# Refining a minibinder against a Mor transcription activator family protein

The binder covers a mostly helical patch on a Mor transcription activator family protein from Candidatus Accumulibacter. Prolines, alanines and branched nonpolar side chains make up much of this surface, alongside a few polar and charged residues. Every structure and every gain or loss of binding described here is computed, with no measurement to confirm it.

Target sequence: MQRLTPEDCAAISGCLPYTALALIKALGAVPACTLINERPGITIVIPKHPNANASGAKRWAELAALIGDPAMQILAATWGGEPFSVPVCKKAREELRARRIRGHWDRLVNGEGLSGRQAVYEIGLLEAPITSRAIELICGRADEGHGGHGPVQAGLF

Starting binder sequence, 63 residues: SLTPEEAKAAFMGLFRIYQENGDLSPEQLNAIDSGMEALIPNAPEEYKEFIKLFADYLRLIAR

In silico complex, binder last:
Amino acid sequence: MQRLTPEDCAAISGCLPYTALALIKALGAVPACTLINERPGITIVIPKHPNANASGAKRWAELAALIGDPAMQILAATWGGEPFSVPVCKKAREELRARRIRGHWDRLVNGEGLSGRQAVYEIGLLEAPITSRAIELICGRADEGHGGHGPVQAGLF
Amino acid sequence: SLTPEEAKAAFMGLFRIYQENGDLSPEQLNAIDSGMEALIPNAPEEYKEFIKLFADYLRLIAR
Repeated sequence: MQRLTPEDCAAISGCLPYTALALIKALGAVPACTLINERPGITIVIPKHPNANASGAKRWAELAALIGDPAMQILAATWGGEPFSVPVCKKAREELRARRIRGHWDRLVNGEGLSGRQAVYEIGLLEAPITSRAIELICGRADEGHGGHGPVQAGLF
Repeated sequence: SLTPEEAKAAFMGLFRIYQENGDLSPEQLNAIDSGMEALIPNAPEEYKEFIKLFADYLRLIAR
């Protein structure tokens, strides 16, 4: 699965689910991406306090080791006592892959002079598993989910 | 010079401004970023990397 970076999240915020945007805003992009990359699709009961009970203390320690103490305290203050479902961000990860594939196409065809058929073969090797048809369809589409770069807004809708 | 606790409190204040406002301009984001960067030397050790990474993110989205 394509890993998300803070740069990716800024560039394709239009493809991120609401829960991912909320997580980024609450924790900052680095701890949020860490959680999304390491625990995608997992439901976590967020402990309110580091010493509430044995299971809560273990969960706190594991999350704090993953995202750091400052981010853990914010996570608990925001969603403590609730089940929190970590978003998979499938649409965003698929668009990042699509942008990468279109970048390879541009480089191979426009930069290196390959035919379209040759480029599809080379992209297939780089991005396996993927069908030649899927590569062709991706390369026929424009980039989606652009972040607002100017004027840039900190808040997301 | 700020104590670590004062630097943490100042950071949390800047963080709250960012968190509670949906329409910060690039200029406002850069001002918050600069304020956070200035706090790093005095911040508690466990907060230094977090503040730095958050400030880096603010510069990224302010572009």

The binder's third helix makes most of the contact. Its Phe50 lies against the target's Pro31, Pro70, Ala71 and Ile74, while its Leu53, Phe54 and Tyr57 cover the target's Gly28 to Val30. The first helix and the following loop reach the target's Lys25. Each candidate carries binder mutations and is compared with the parent sequence, the best design up to that point.

## 1. Phe50 and Ile61

Tyrosine in place of Phe50, with valine in place of Ile61, leaves predicted binding about level, so the parent sequence stays. Tyr50 gains a hydrogen bond to the backbone of the target's Leu27, but the binder shifts and the ring loses the target's Ala71. These effects may cancel. Either side chain at position 61 only grazes the target's Ala10.

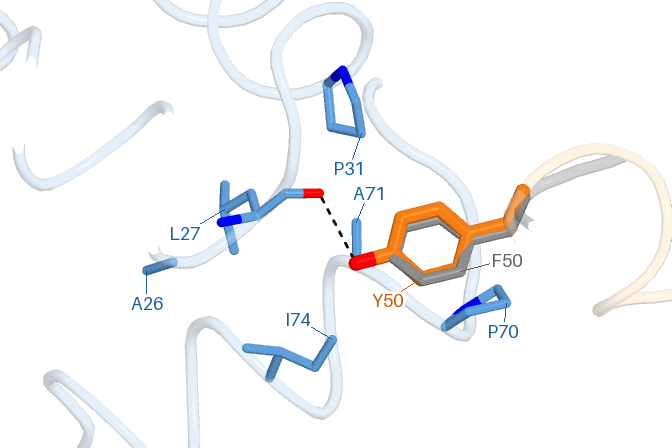
Tyrosine (orange) in place of Phe50 (gray), with the target's Leu27, Pro31, Pro70, Ala71 and Ile74 in blue. The close-ups each come from a single predicted structure, whose polar contacts are dashed; the text goes by what most predictions agree on, which may be fewer bonds.

## 2. Tyr47 and Phe54

Aspartate in place of Tyr47 and tyrosine in place of Phe54 are together predicted to diminish binding. The original rings rest on the target's Pro70 and Gly28, respectively. The candidate cannot be placed reliably, so lost packing and a crowded hydroxyl are only possible causes. Neither mutation is kept.

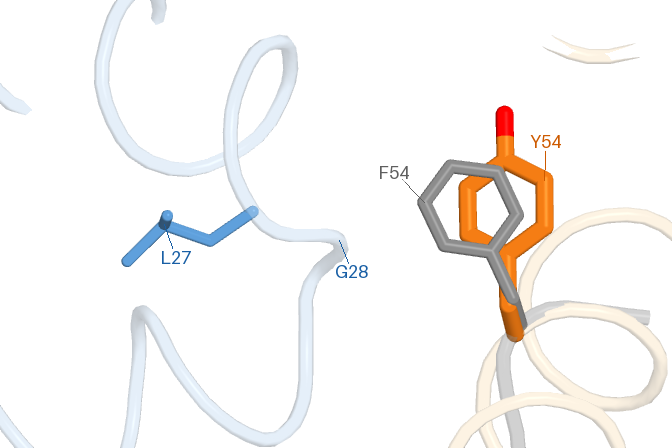
Tyrosine in place of Phe54, overlaid on the parent's pose near the target's Leu27 and Gly28.

## 3. Leu53

Tyrosine in place of Leu53 diminishes predicted binding and is set aside. Leucine, midway along the third helix, leans on the target's Val30. A large, rigid ring may fit poorly there, though the modelled complex is too uncertain to show it.

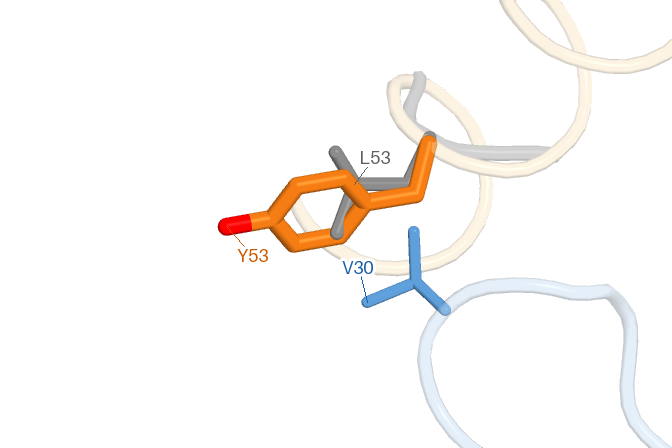
Tyrosine in place of Leu53, overlaid on the parent's pose beside the target's Val30.

## 4. Leu29, Leu60 and Ile61

With lysine in place of Leu29, glycine in place of Leu60 and valine in place of Ile61, binding is expected to diminish. Leu60 meets the target's Pro6, Glu7 and Ala10, whereas Leu29 and Ile61 make little or no contact. Glycine removes a side chain and tends to loosen helices, but the candidate has no dependable placement and the mutations cannot be judged separately. The parent sequence stands.

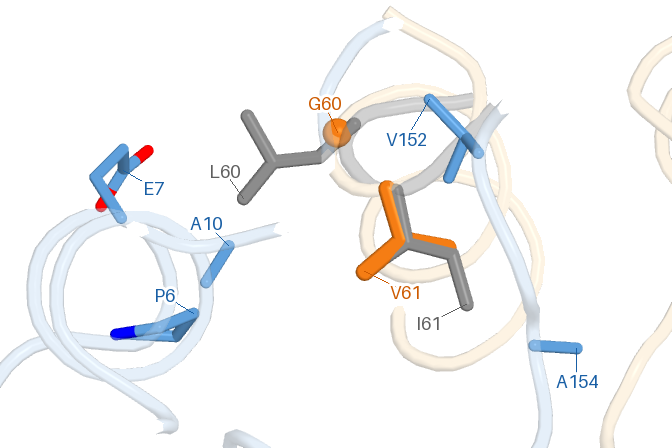
Glycine in place of Leu60 and valine in place of Ile61, overlaid on the parent's pose near the target's Pro6, Glu7 and Ala10.

## 5. Leu24, Leu60 and Arg63

Serine in place of Leu24, methionine in place of Leu60 and histidine in place of Arg63 are predicted to diminish binding and are dropped. In the parent, the loop residue Leu24 has no lasting contact, and Arg63 just brushes the target's His149 and Val152. Flexible methionine might pack less well against the target's Pro6, Glu7 and Ala10, but the new contacts are uncertain.

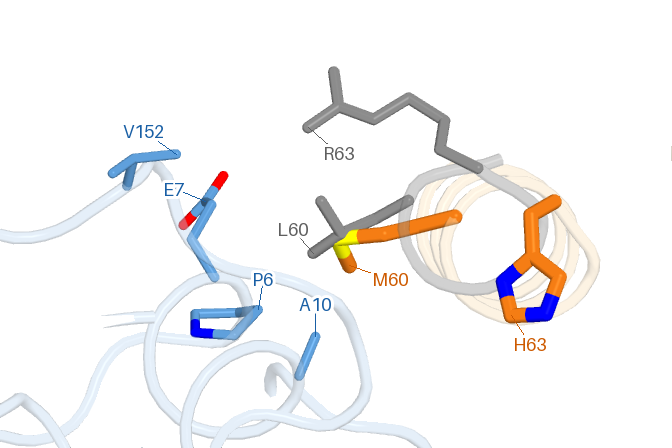
Methionine in place of Leu60 and histidine in place of Arg63, with the target's Pro6, Glu7, Ala10 and Val152.

## 6. Leu24, Glu46 and Tyr57

Tyrosine in place of Leu24, with phenylalanine in place of both Glu46 and Tyr57, diminishes computed binding. Glu46 skims the target's Pro70, and Tyr57 sits against the target's Pro6, Ile24 and Ala29. Position 57 retains a ring, and no trustworthy complex emerges to explain the loss. The parent sequence is unchanged.

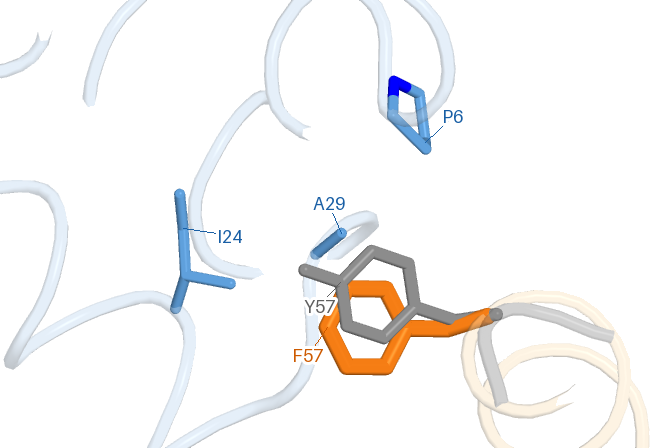
Phenylalanine in place of Tyr57, overlaid on the parent's pose near the target's Pro6, Ile24 and Ala29.

## 7. Phe15, Leu24 and Phe50

A candidate with tyrosine in place of Phe15, serine in place of Leu24 and lysine in place of Phe50 is predicted to diminish binding and goes no further. Both phenylalanines touch the target's Ile74. Putting a charge into Phe50's nonpolar surroundings is plausibly costly, although that mutation is not isolated and the binder's placement is unresolved.

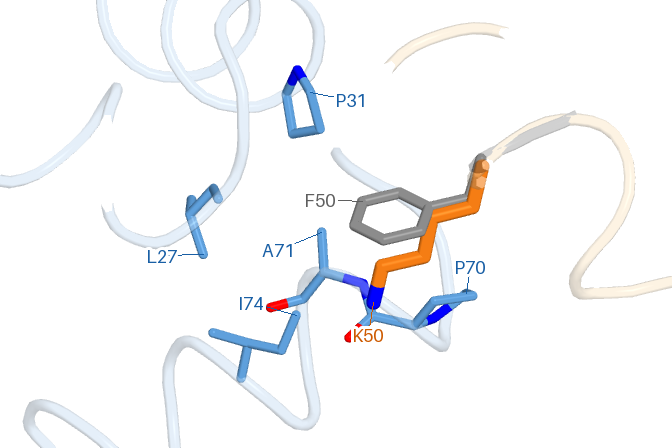
Lysine in place of Phe50, overlaid on the parent's pose among the target's Leu27, Pro31, Pro70, Ala71 and Ile74.

## 8. Leu60

Isoleucine in place of Leu60 is expected to diminish binding, so leucine stays. The two are equal in size, but isoleucine branches nearer the backbone. That may suit the helix, or the target's Pro6, Glu7 and Ala10, less well in this parent. There is no reliable complex to settle the question.

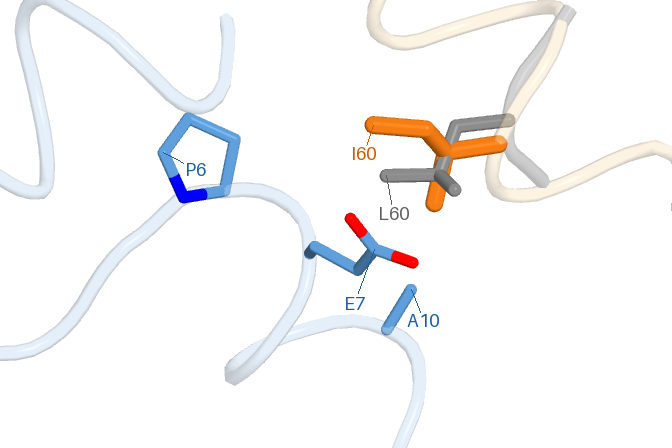
Isoleucine in place of Leu60, with the target's Pro6, Glu7 and Ala10.

## 9. Tyr18

With glutamate in place of Tyr18, predicted binding diminishes, and the mutation is discarded. Tyr18, in the first helix, lies along the target's Lys25 and makes a backbone hydrogen bond with it. Glutamate could in principle pair with lysine, but no credible arrangement is found. The ring's packing may matter more here than an opposite charge.

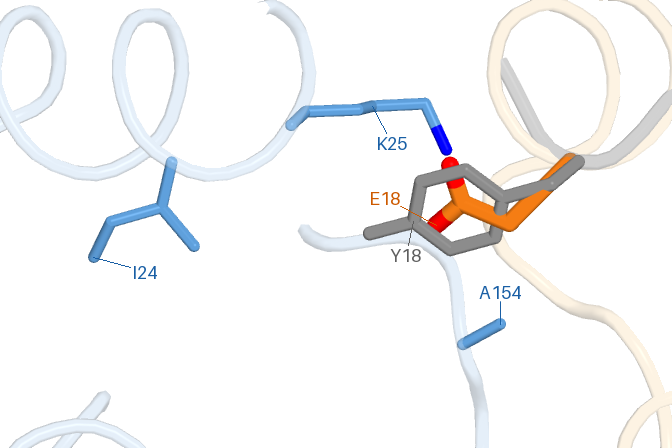
Glutamate in place of Tyr18, overlaid on the parent's pose near the target's Ile24 and Lys25.

## 10. Leu53

Glutamate in place of Leu53 is predicted to boost binding greatly, and this candidate becomes the parent sequence. Glu53 still rests on the target's Val30, presumably through its nonpolar stem. Elsewhere, the binder's Gln19 now meets the target's Lys25 and hydrogen-bonds to its backbone, Phe50 reaches the target's Leu27, and Leu60 loses the target's Ala10. The local contact does not explain so large a gain, which may reflect better seating of the whole binder.

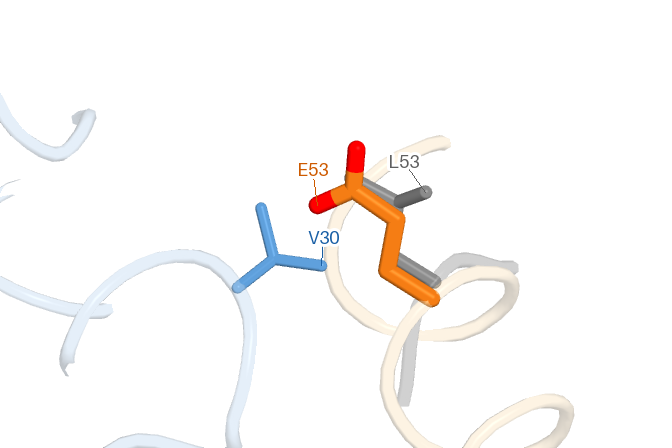
Glutamate in place of Leu53, beside the target's Val30.

## 11. Gly22, Glu53 and Tyr57

Alanine in place of Gly22, tryptophan in place of Glu53 and valine in place of Tyr57 sharply diminish modelled binding, and none is kept. Gly22 hardly touches the target's Lys25. Tryptophan, like tyrosine earlier, may be too bulky beside the target's Val30, while valine may be too short to span the target's Pro6, Ala10, Ile24 and Ala29. Without a dependable complex, both ideas remain tentative.

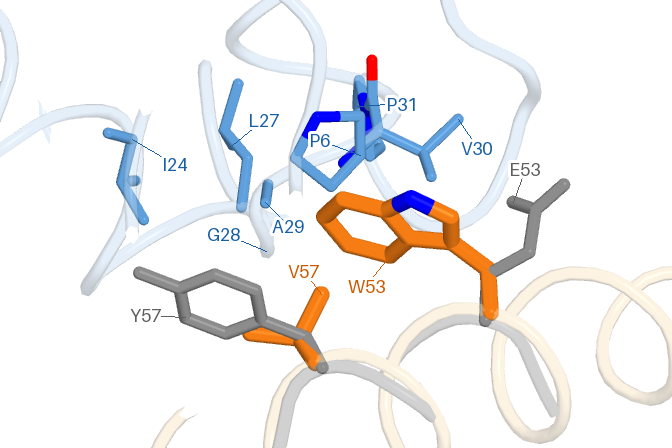
Valine in place of Tyr57 and tryptophan in place of Glu53, overlaid on the parent's pose near the target's Pro6, Ile24, Ala29 and Val30.

## 12. Phe50

Threonine in place of Phe50 is predicted to diminish binding severely, so the ring stays. Phenylalanine bridges the target's Leu27, Pro31, Pro70, Ala71 and Ile74. Small, polar threonine probably leaves much of that space empty, and the binder no longer finds a convincing position.

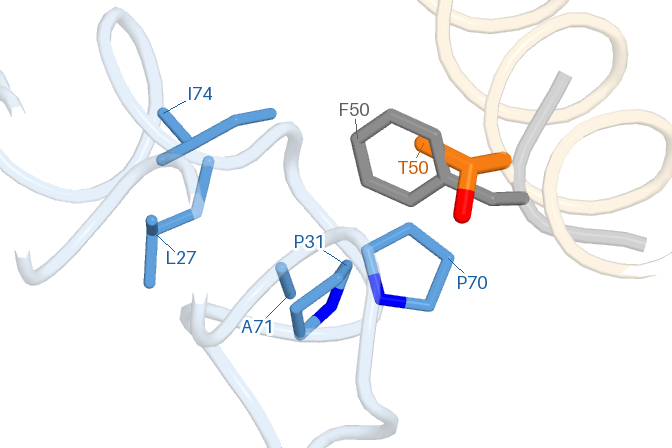
Threonine in place of Phe50, with the target's Leu27, Pro31, Pro70, Ala71 and Ile74.

## 13. Tyr57

Phenylalanine in place of Tyr57 makes little difference to predicted binding, and the parent sequence is retained. The ring keeps the target's Pro6, Ile24 and Ala29 but loses Ala10, while the binder's Gln19 stops packing against the target's Lys25. The hydroxyl appears dispensable here, a reason not to blame candidate 6 on this mutation alone.

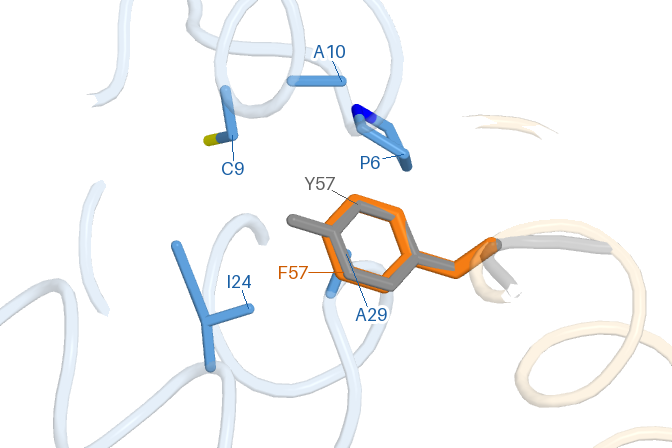
Phenylalanine in place of Tyr57, with the target's Pro6, Ala10, Ile24 and Ala29.

## 14. Phe15 and Gly22

Valine in place of Phe15 and aspartate in place of Gly22 boost predicted binding, and both pass into the parent sequence. From the binder's loop, Asp22 forms a salt bridge with the target's Lys25. Val15 gives up close contact with the target's Ala26 and Ile74, which the binder's Gln19 and Met12, respectively, take over.

The binder's Lys8 also gains a hydrogen bond to the target's Gln73, while Gln19 loses its bond to the Lys25 backbone and Leu60 leaves the target's Pro6. The salt bridge is an attractive explanation, but the repacking could matter too.

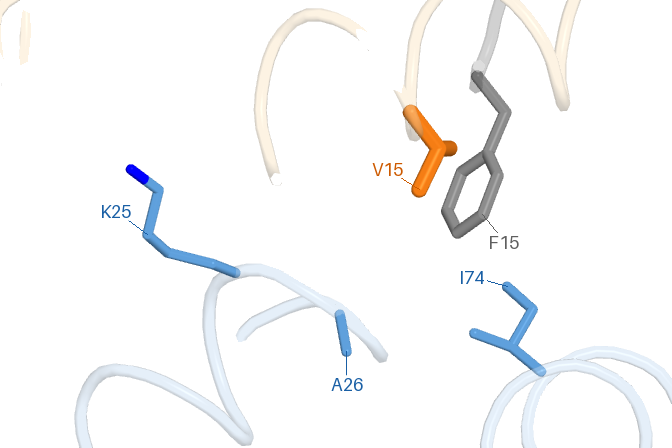
Valine in place of Phe15, with the target's Lys25, Ala26 and Ile74.

## 15. Glu53 and Phe54

With glutamine in place of both Glu53 and Phe54, binding is computed to diminish, and the pair is dropped. Gln53 still contacts the target's Val30, whereas Gln54 holds the target's Gly28 but loses Leu27. The missing ring, the missing charge or both may be responsible.

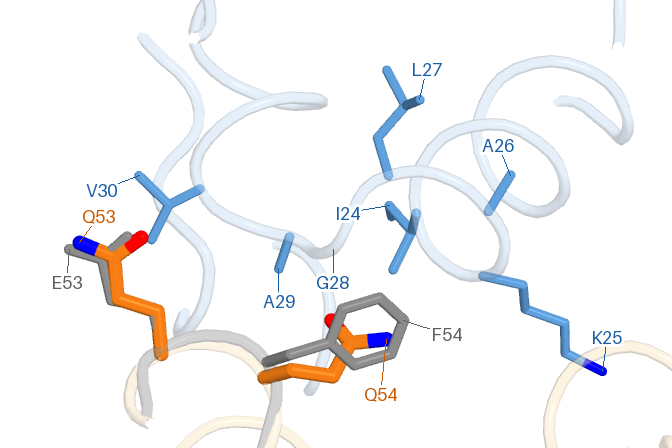
Glutamine in place of Phe54 and Glu53, with the target's Leu27, Gly28 and Val30.

## 16. Asp33

Alanine in place of Asp33 is predicted to boost binding and joins the parent sequence. Neither residue at this second-helix position touches the target consistently, though the binder's Gln19 regains its hydrogen bond to the backbone of the target's Lys25. Alanine favors helices more than aspartate does, so it may help indirectly by steadying the fold.

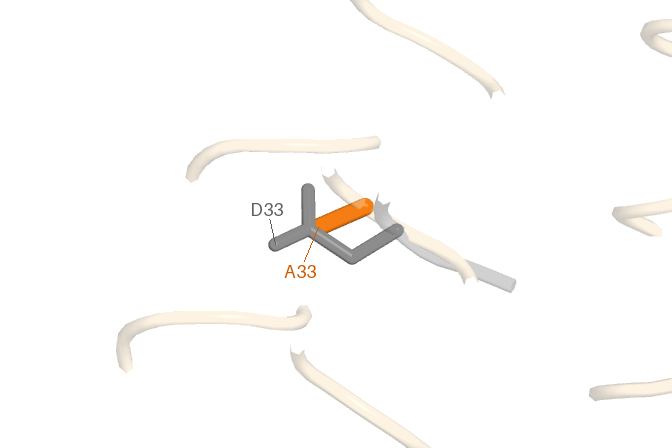
Alanine in place of Asp33, with no target residue close enough to draw.

## 17. Phe54

Asparagine in place of Phe54 diminishes expected binding and is not adopted. The ring covers the target's Leu27 and Gly28, which asparagine scarcely reaches, and the binder's Leu60 also loses its packing against the target's Ala10. Together with candidate 15, this suggests that the target's short loop favors a broad nonpolar face over a polar amide.

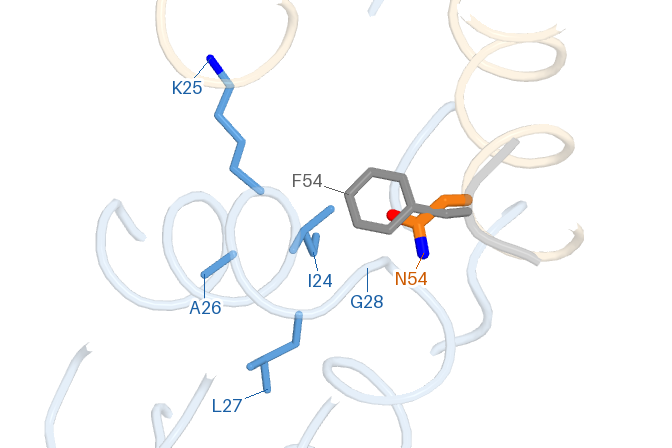
Asparagine in place of Phe54, with the target's Ile24 through Gly28.

## 18. Val15, Phe50 and Leu60

Alanine in place of Val15, tyrosine in place of Phe50 and valine in place of Leu60 are predicted to boost binding, giving a new parent sequence. Tyr50 hydrogen-bonds to the backbone of the target's Leu27 and, unlike in candidate 1, preserves all the ring's packing partners.

Ala15 has no persistent contact and Val60 only skims the target's Glu7 and Ala10, but the binder's Arg63 now forms a salt bridge with that Glu7. The new polar contacts may outweigh the reduced packing, though no single mutation can take the credit.

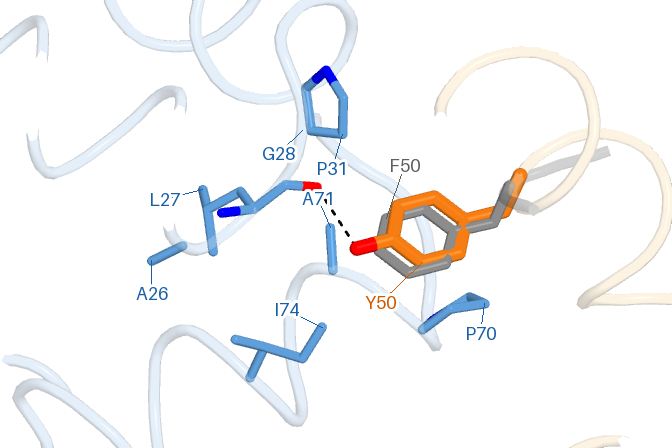
Tyrosine in place of Phe50, with the target's Leu27, Pro31, Pro70, Ala71 and Ile74.

## 19. Arg63

Methionine in place of Arg63 leaves computed binding essentially unchanged, so arginine remains. The salt bridge to the target's Glu7 disappears, and methionine finds no regular partner. A charge pair at the end of a chain, probably mobile and exposed to water, may contribute little.

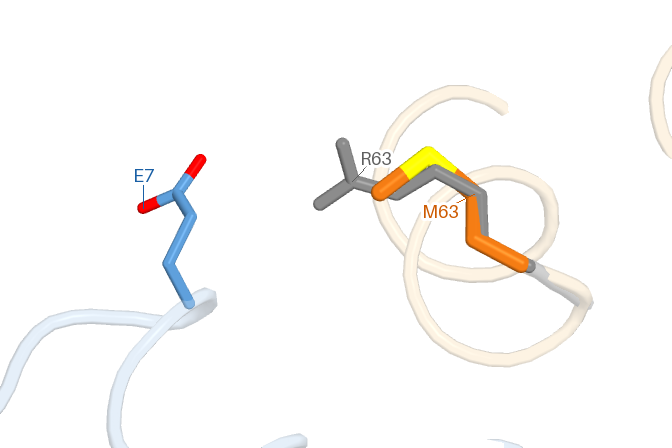
Methionine in place of Arg63, with the target's Glu7.

## What this target wants from a binder

Candidate 18 is the best design overall, with a confidently modelled interface and far better predicted binding than the start. It carries Ala15, Asp22, Ala33, Tyr50, Glu53 and Val60.

Final binder sequence: SLTPEEAKAAFMGLARIYQENDDLSPEQLNAIASGMEALIPNAPEEYKEYIKEFADYLRVIAR

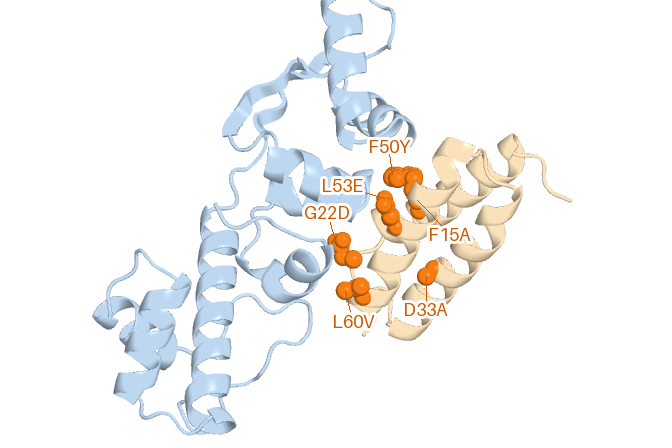
The final complex, with the target in pale blue, the binder in pale orange and side chains that differ from the start as orange spheres.

The predictions favor a row of aromatic rings on the binder's third helix. Position 50 calls for phenylalanine or tyrosine among the target's Leu27, Pro31, Pro70, Ala71 and Ile74. Phenylalanine suits position 54, over the target's Leu27 and Gly28, and either ring serves at 57, against the target's Pro6, Ile24 and Ala29. At position 53, beside the target's Val30, glutamate gives the largest predicted gain.

Around this core, the favored design surrounds the target's Lys25 with a ring from Tyr18, backbone-mediated hydrogen bonds from Gln19 and Asn21, and a negative charge from Asp22. The binder's Met12 covers the target's Ile74, and its Tyr47 meets the target's Pro70 and Gln73. Alanine is preferred to aspartate at binder position 33, away from the interface. Smaller side chains at 15 and 60 are favored only as parts of combinations, and the salt bridge from 63 appears optional.

The predictions argue against small polar residues at binder positions 50 and 54, bulky rings at 53 and glutamate at 18. Isoleucine at 60 is also disfavored, at least in the starting design.